Editing a nanobody against a Cucurbita RNA polymerase subunit

The target is DNA-directed RNA polymerases II and V subunit 8A-like, from Cucurbita.

Target sequence: MVELLFDDIFKIERLNPDGKKFDKVTRIEAKSEKFDMFMHLDINTEIYNLKEGEKFSMALAPTLNLDGTPDTGYFLQGNRKSLADRYEYVMHGKLFRISESSGHGGKAEIDASFGGLLMMLKGDPSHCSKFELDQRLFLLIRKV

Starting nanobody, numbered sequentially along the chain: EVQLVESGGGLVQAGGSLRLSCVASGITVSESFLAWYRQPPGNERDWVATIYESFIDYADSVKGRFTVSRDNAKNTLYLQMNSLEPEDTATYYCWDGFKWIWGQGTLVTVSS

In silico complex, binder last:
Amino acid sequence: MVELLFDDIFKIERLNPDGKKFDKVTRIEAKSEKFDMFMHLDINTEIYNLKEGEKFSMALAPTLNLDGTPDTGYFLQGNRKSLADRYEYVMHGKLFRISESSGHGGKAEIDASFGGLLMMLKGDPSHCSKFELDQRLFLLIRKV
Amino acid sequence: EVQLVESGGGLVQAGGSLRLSCVASGITVSESFLAWYRQPPGNERDWVATIYESFIDYADSVKGRFTVSRDNAKNTLYLQMNSLEPEDTATYYCWDGFKWIWGQGTLVTVSS
Repeated sequence: MVELLFDDIFKIERLNPDGKKFDKVTRIEAKSEKFDMFMHLDINTEIYNLKEGEKFSMALAPTLNLDGTPDTGYFLQGNRKSLADRYEYVMHGKLFRISESSGHGGKAEIDASFGGLLMMLKGDPSHCSKFELDQRLFLLIRKV
Repeated sequence: EVQLVESGGGLVQAGGSLRLSCVASGITVSESFLAWYRQPPGNERDWVATIYESFIDYADSVKGRFTVSRDNAKNTLYLQMNSLEPEDTATYYCWDGFKWIWGQGTLVTVSS
């Protein structure tokens, strides 16, 4: 079984918090239940609708292969089991920033790009230890 | 107030080249998450390229033909487009992903 970089349940607090509307894309603000992480996430909502107050499970994984082997970039149609089969929405991207704030209650910030769509994940550094700069990763969502 | 202004679009023959510019004000391009998108006629906006500090990424359809860059002294984002194809015909937008700001767009038409 592939080891996940992150796995938690998020509750959507706000949609499009700046009041701006963009065709087919929604920016959500969410907080996680297990690790108390704060997240901004851009979602392609053309085919995957999320609403304020809804909860979703989100995983970050280095590969879709269930045995944890690296992703080769293609699939045999109809014959492959993948982590994506367990989720409803999947994006592939790259981690471009890991930072920590100093001071009281210091926080780690993880930033990734899925094409032009952004994720910012912020919280206690102890929950962010598996991330590596420039790694490719998958973001996987299902409603709960 | 943040503004992004694209320019450099126009009519070009297939195989040709164009360089698009996006002049920014109200942000510093060297510290910003910036991207190019394009909207083909009658279609949705598609991601083209992203630049943030040393991080650069491209859509597969443009990799090897397009180059994103910036000039920090001019606070300007560029998209160099080479080996243009008719399928590259679109309105091109620059995008600031931290501020959620689009430019107005510049039209590129590639004739066969």

All structures and binding changes here come from computer prediction, with nothing measured at the bench.

The first mutant pairs F33G in CDR1 with F98Q in CDR3, and predicted binding is far weaker. The nanobody's Phe33 originally lies against target Phe96, Ser113 and Leu118, and its Phe98 also meets Leu118. The mutant cannot be placed reliably, plausibly because a greasy patch loses two rings at once.

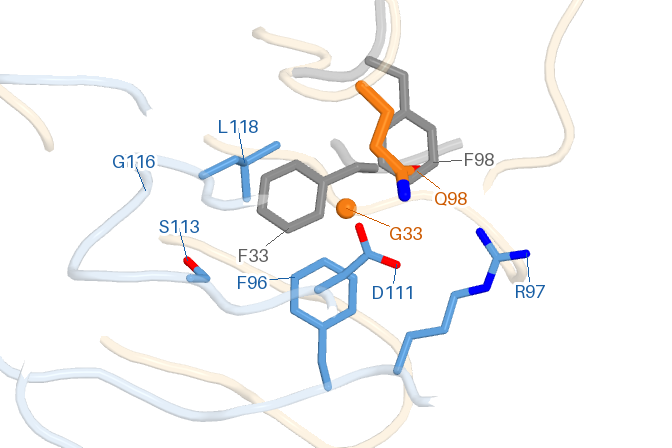
F33G and F98Q near target Phe96, Ser113 and Leu118, with old side chains gray, new ones orange and target residues blue. Here and below, any dashes link polar atoms that lie close in one sampled model; the discussion ignores those that don't recur across predictions.

With F55L and D57A in CDR2, the modelled interface deteriorates sharply. In the starting nanobody, Phe55 rests on target Lys94, Phe96 and Ser113, while Asp57 forms a salt bridge with target Arg136. Alanine cannot supply that charge, and no dependable binding position emerges.

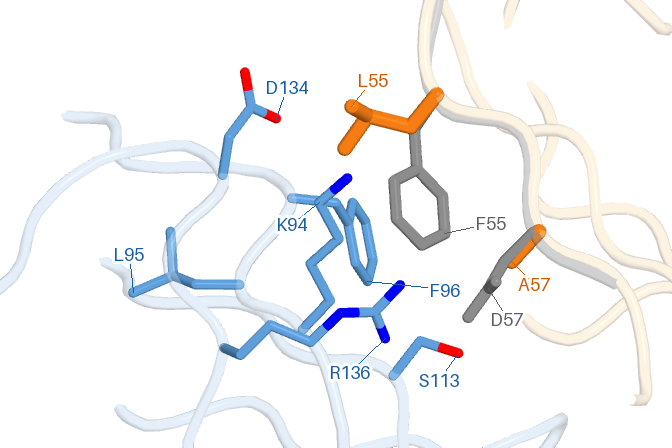
F55L and D57A, overlaid on the earlier design's pose, near target Lys94, Phe96 and Arg136.

F55W with D57N also comes out far behind in the prediction. Asparagine keeps aspartate's shape but offers target Arg136 no charge, and tryptophan adds bulk beside target Phe96. The docking is again uncertain, and either edit could be responsible.

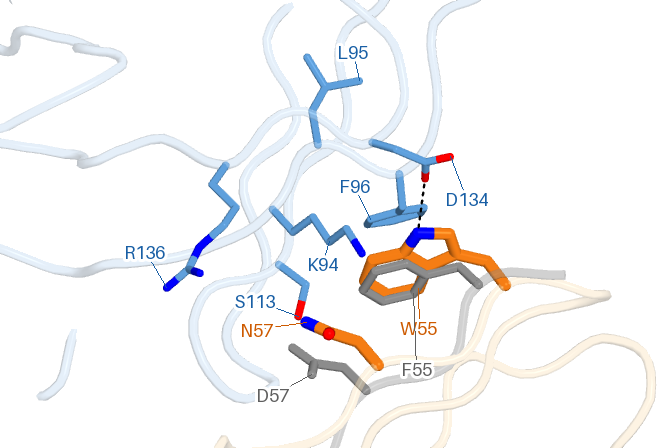
F55W and D57N beside target Lys94, Phe96 and Arg136.

Next come Y52F in CDR2 and F98K, and predicted affinity is higher. The nanobody's Phe52 still touches target Phe96 and Arg97, though it gives up tyrosine's hydrogen bond to Arg97. Its Lys98 keeps the contact with target Leu118 and makes a backbone hydrogen bond to Arg27, despite sitting near the positive Arg97. Elsewhere, nanobody Thr50 gains a hydrogen bond to the backbone of target Gly115, and nanobody Trp100 reaches target Lys20 and Lys21. Neither edit can take sole credit, and both enter the running best.

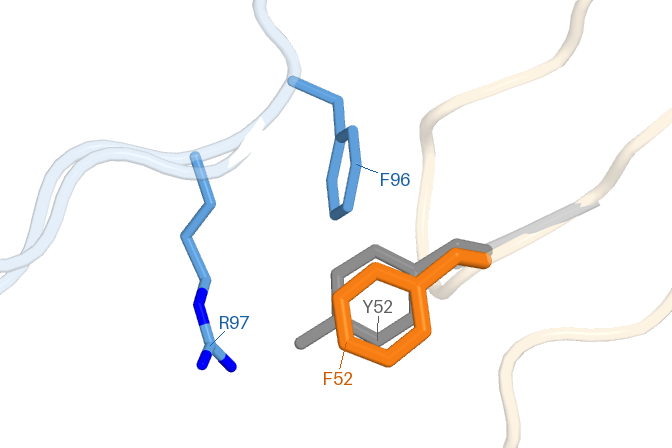
Y52F alongside target Phe96 and Arg97.

Combining F33Y with G97R in CDR3 is predicted to diminish binding greatly. Tyrosine brings a hydroxyl to the largely nonpolar patch at target Phe96 and Leu118. Arginine replaces a glycine whose backbone bonds to target Arg27, so crowding and repulsion are both possible. The mutant finds no convincing placement.

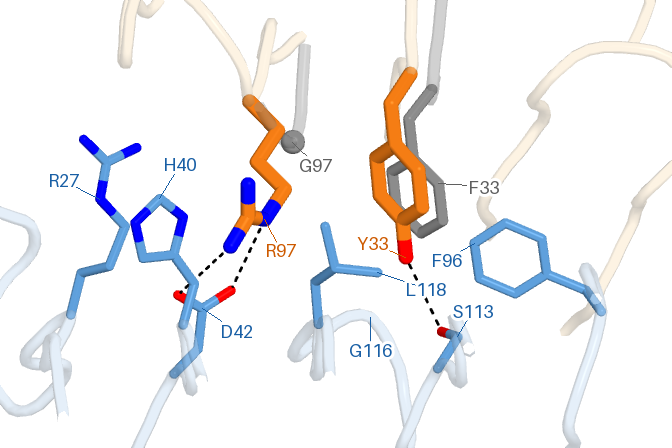
F33Y and G97R among target Arg27, Asp42, Phe96 and Leu118.

E31K in CDR1, together with F55W, gives weaker predicted binding. Nanobody position 31 makes no lasting contact in either form. Trp55 keeps the old ring's contacts and adds a hydrogen bond to target Asp134, while nanobody Arg45 reaches target Phe22. However, the links from nanobody Thr50, Asp57 and Trp95 to target Gly115, Arg136 and Phe22, respectively, disappear.

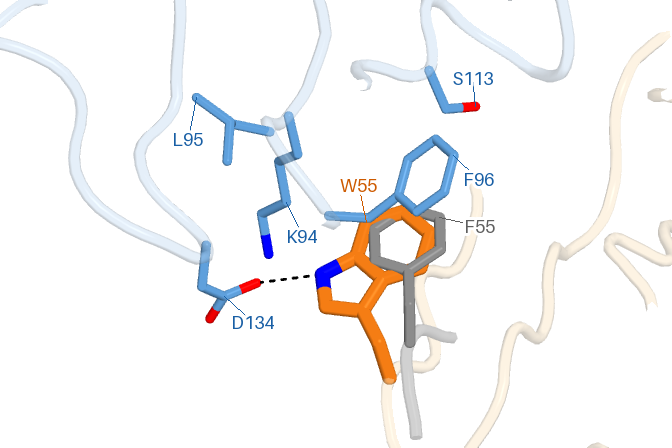
F55W near target Lys94, Phe96 and Asp134.

When F55W is paired with E53K in CDR2, predicted affinity is much lower. The nanobody's Glu53 only grazes target Arg97, and lysine, which shares arginine's charge, makes no stable contact. Trp55 again bonds to target Asp134, and again the nanobody's Thr50 loses target Gly115.

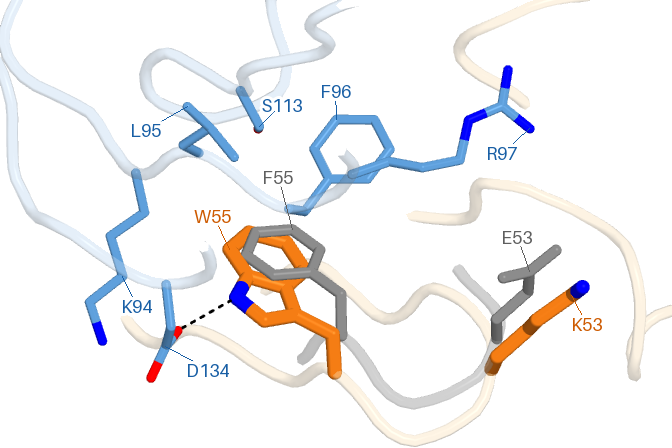
F55W and E53K near target Phe96, Arg97 and Asp134.

The mutant carrying F52S and F55L falls far behind in the prediction, and its position on the target is unresolved. Both original rings lean on target Phe96. A small polar serine plus a leucine may leave too little nonpolar surface to cover it.

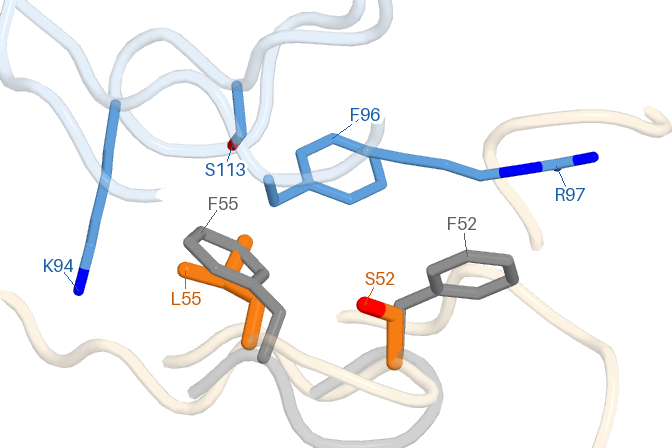
F55L and F52S around target Lys94, Phe96 and Arg97.

With F33P and the CDR2 edit T50L, the modelled interface deteriorates badly. Proline merely brushes target Phe96, where phenylalanine also covered Ser113 and Leu118. Leucine has no hydroxyl for target Gly115 and only skims Ser113 and Leu118. The nanobody settles differently, picking up some contacts but losing others, including Asp57's salt bridge and Lys98's backbone bond.

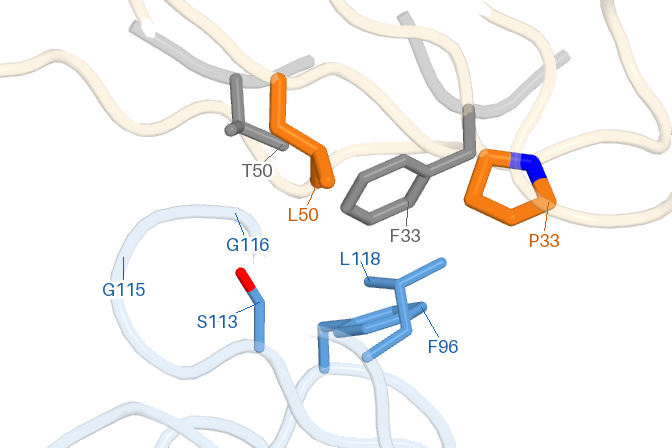
F33P and T50L near target Phe96, Gly115 and Leu118.

T50S plus D57L is predicted to weaken binding severely, leaving no trustworthy arrangement to inspect. Serine retains a hydroxyl that could reach target Gly115, but leucine cannot pair with target Arg136. The missing charge is the likelier cause, although the edits are not separated.

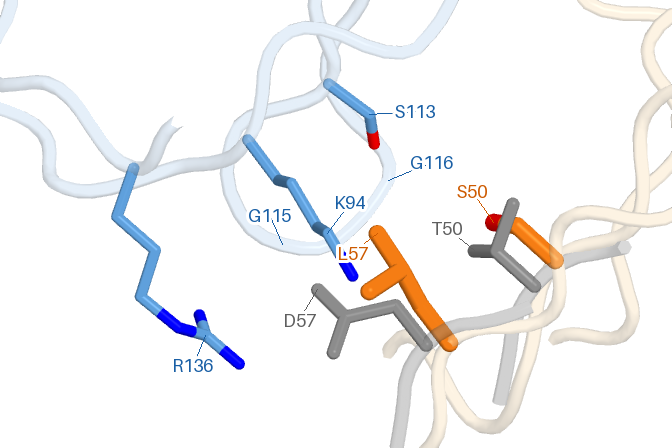
T50S and D57L beside target Gly115 and Arg136.

F55L with W95H in CDR3 comes out ahead in the prediction. The nanobody's Leu55 holds target Lys94 and Phe96 but no longer reaches Ser113. Its His95 loses tryptophan's contacts with target Phe22 and Gly116, and its Trp100 lets go of target Lys20, Lys21 and Thr26. These losses do not explain the gain, but leucine is evidently acceptable here, with Phe52 and Asp57 intact. Both edits join the running best.

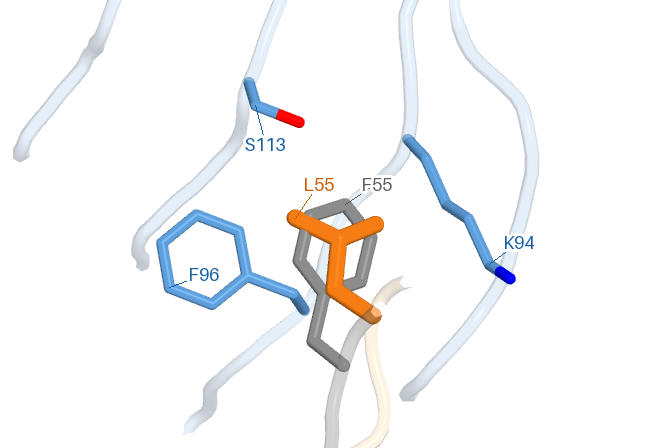
F55L next to target Lys94, Phe96 and Ser113.

F52V alone is predicted to boost binding. Valine touches target Phe96 just as the ring did. The gains lie elsewhere: nanobody Tyr37 and His95 meet target Phe22, and nanobody Arg45 forms a salt bridge with target Asp23. A compact nonpolar side chain may let the whole face seat better. This mutant becomes the running best.

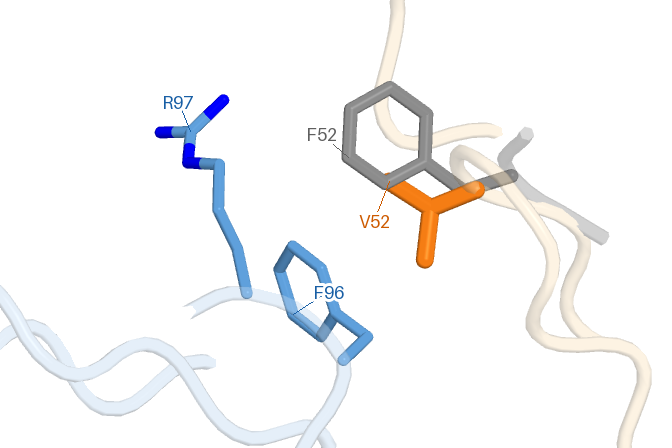
F52V facing target Phe96 and Arg97.

After V52M, predicted affinity is essentially unchanged. Methionine reaches target Arg97 as well as Phe96, and neighboring CDR2 residues gain contacts. In exchange, nanobody Phe33 loses target Phe96 and Gly116, and the bond to target Gly115 goes. The trade appears even, and the running best keeps valine.

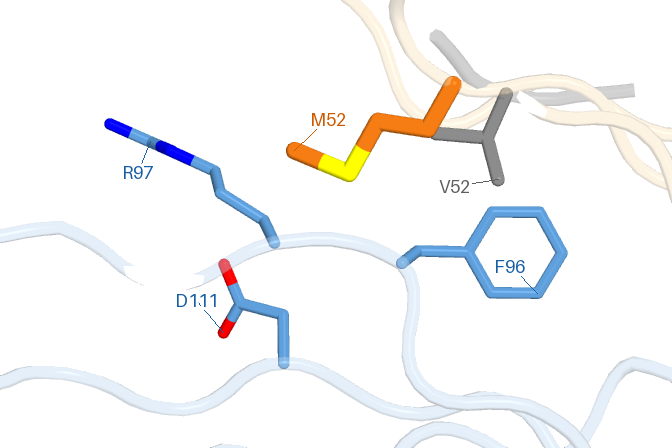
V52M near target Phe96, Arg97 and Asp111.

E31K with L55W makes predicted binding far weaker. Nanobody position 31 still has no regular partner, while Trp55 adds target Ser113 and a hydrogen bond to Asp134. Meanwhile, nanobody Tyr37, Arg45 and Thr50 lose their holds on target Phe22, Asp23 and Gly115.

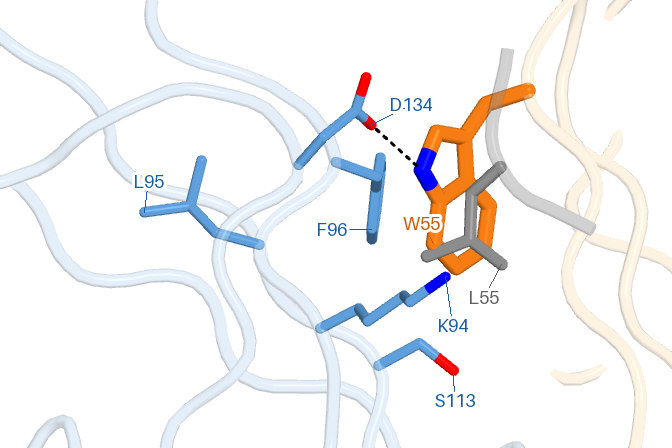
L55W beside target Lys94, Phe96, Ser113 and Asp134.

L55W by itself lowers predicted affinity. Tryptophan touches the same target residues as leucine, Lys94 and Phe96, so the contacts do not reveal why, though excess bulk is a reasonable guess. The drop is smaller than with E31K included, suggesting that Lys31 carries a cost even without direct contact.

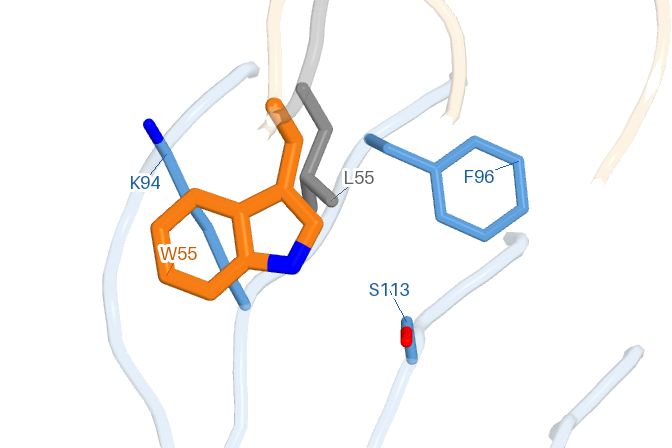
L55W against target Lys94, Phe96 and Ser113.

For E53K with L55W, the modelled interface deteriorates steeply. In the running best, nanobody Glu53 forms a salt bridge with target Arg97, and lysine loses that contact entirely. Trp55 gains its bond to target Asp134 while the one to Gly115 vanishes. Since L55W alone costs less, the charge reversal probably adds to the damage.

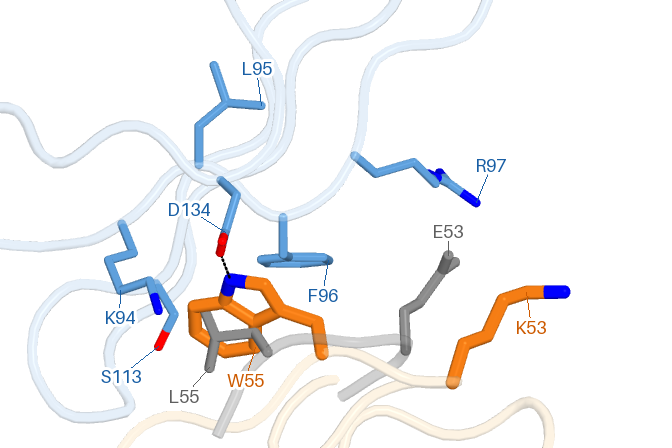
L55W and E53K near target Phe96, Arg97 and Asp134.

V52Y and L55F restore two starting residues, and the mutant lands far behind in the prediction. The nanobody's Tyr52 regains its hydrogen bond to target Arg97, and its Phe55 regains target Ser113. But nanobody Trp47 and Thr50 lose target Gly116 and Gly115, as though the two rings hold that loop away.

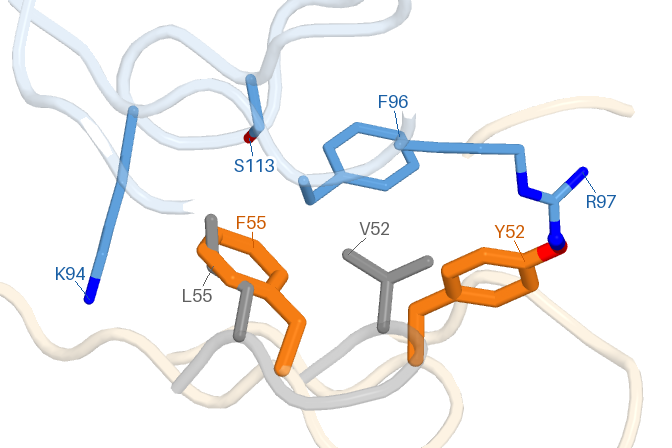
L55F and V52Y around target Lys94, Phe96, Arg97 and Ser113.

With V52F and E53K, predicted binding is weaker. Phenylalanine touches only target Phe96, as valine does, and lysine forfeits the salt bridge to target Arg97. Nanobody Lys98 and Lys99 also lose their links to target Leu118 and Lys20. Either edit could contribute, since the first undoes an earlier gain.

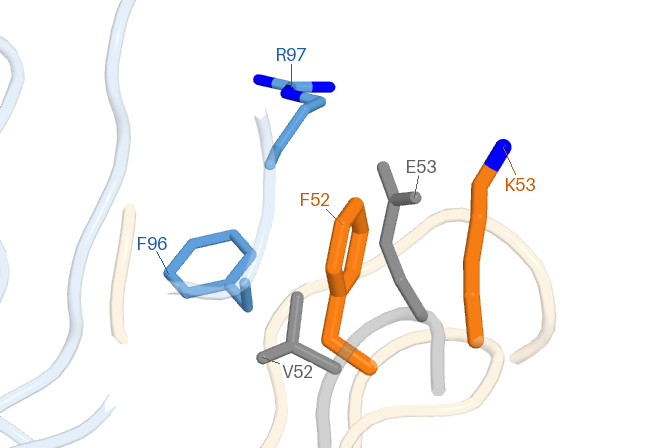
V52F and E53K beside target Phe96 and Arg97.

The best design overall is the mutant produced by F52V, which differs from the start by Y52V, F55L, W95H and F98K. Its predicted binding is far stronger than the starting nanobody's, and its interface is modelled with confidence.

Final sequence: EVQLVESGGGLVQAGGSLRLSCVASGITVSESFLAWYRQPPGNERDWVATIVESLIDYADSVKGRFTVSRDNAKNTLYLQMNSLEPEDTATYYCHDGKKWIWGQGTLVTVSS

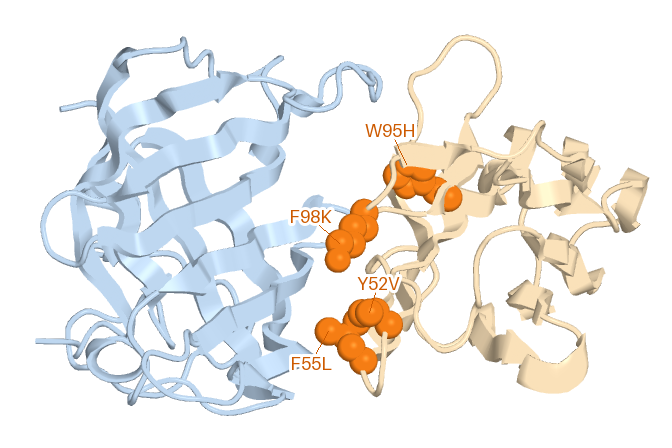
The whole final complex, with the target pale blue, the nanobody pale orange and the side chains that differ from the start as orange spheres.

The predictions favor nonpolar side chains around target Phe96: phenylalanine at nanobody position 33, valine or methionine at 52, and leucine at 55. They also favor acids at 53 and 57, opposite target Arg97 and Arg136, although those positions, like 33, are only changed alongside other edits.

In the favored model, nanobody Trp47 and Thr50 hold the target's Gly115 and Gly116. The target's Phe22 is surrounded by nanobody Tyr37, His95, Trp100 and Trp102, with nanobody Arg45 pairing with target Asp23. The CDR3 backbone bonds to target Lys20 and Arg27, while the long Lys98 side chain lies along target Leu118 and Met120.

The predictions discourage tryptophan at nanobody position 55, restoring both rings at 52 and 55, lysine at 31 or 53, and pairs of edits that remove Phe33 or Asp57. They favor a CDR2 that covers target Phe96 compactly and preserves the surrounding contacts over one that reaches for an extra hydrogen bond.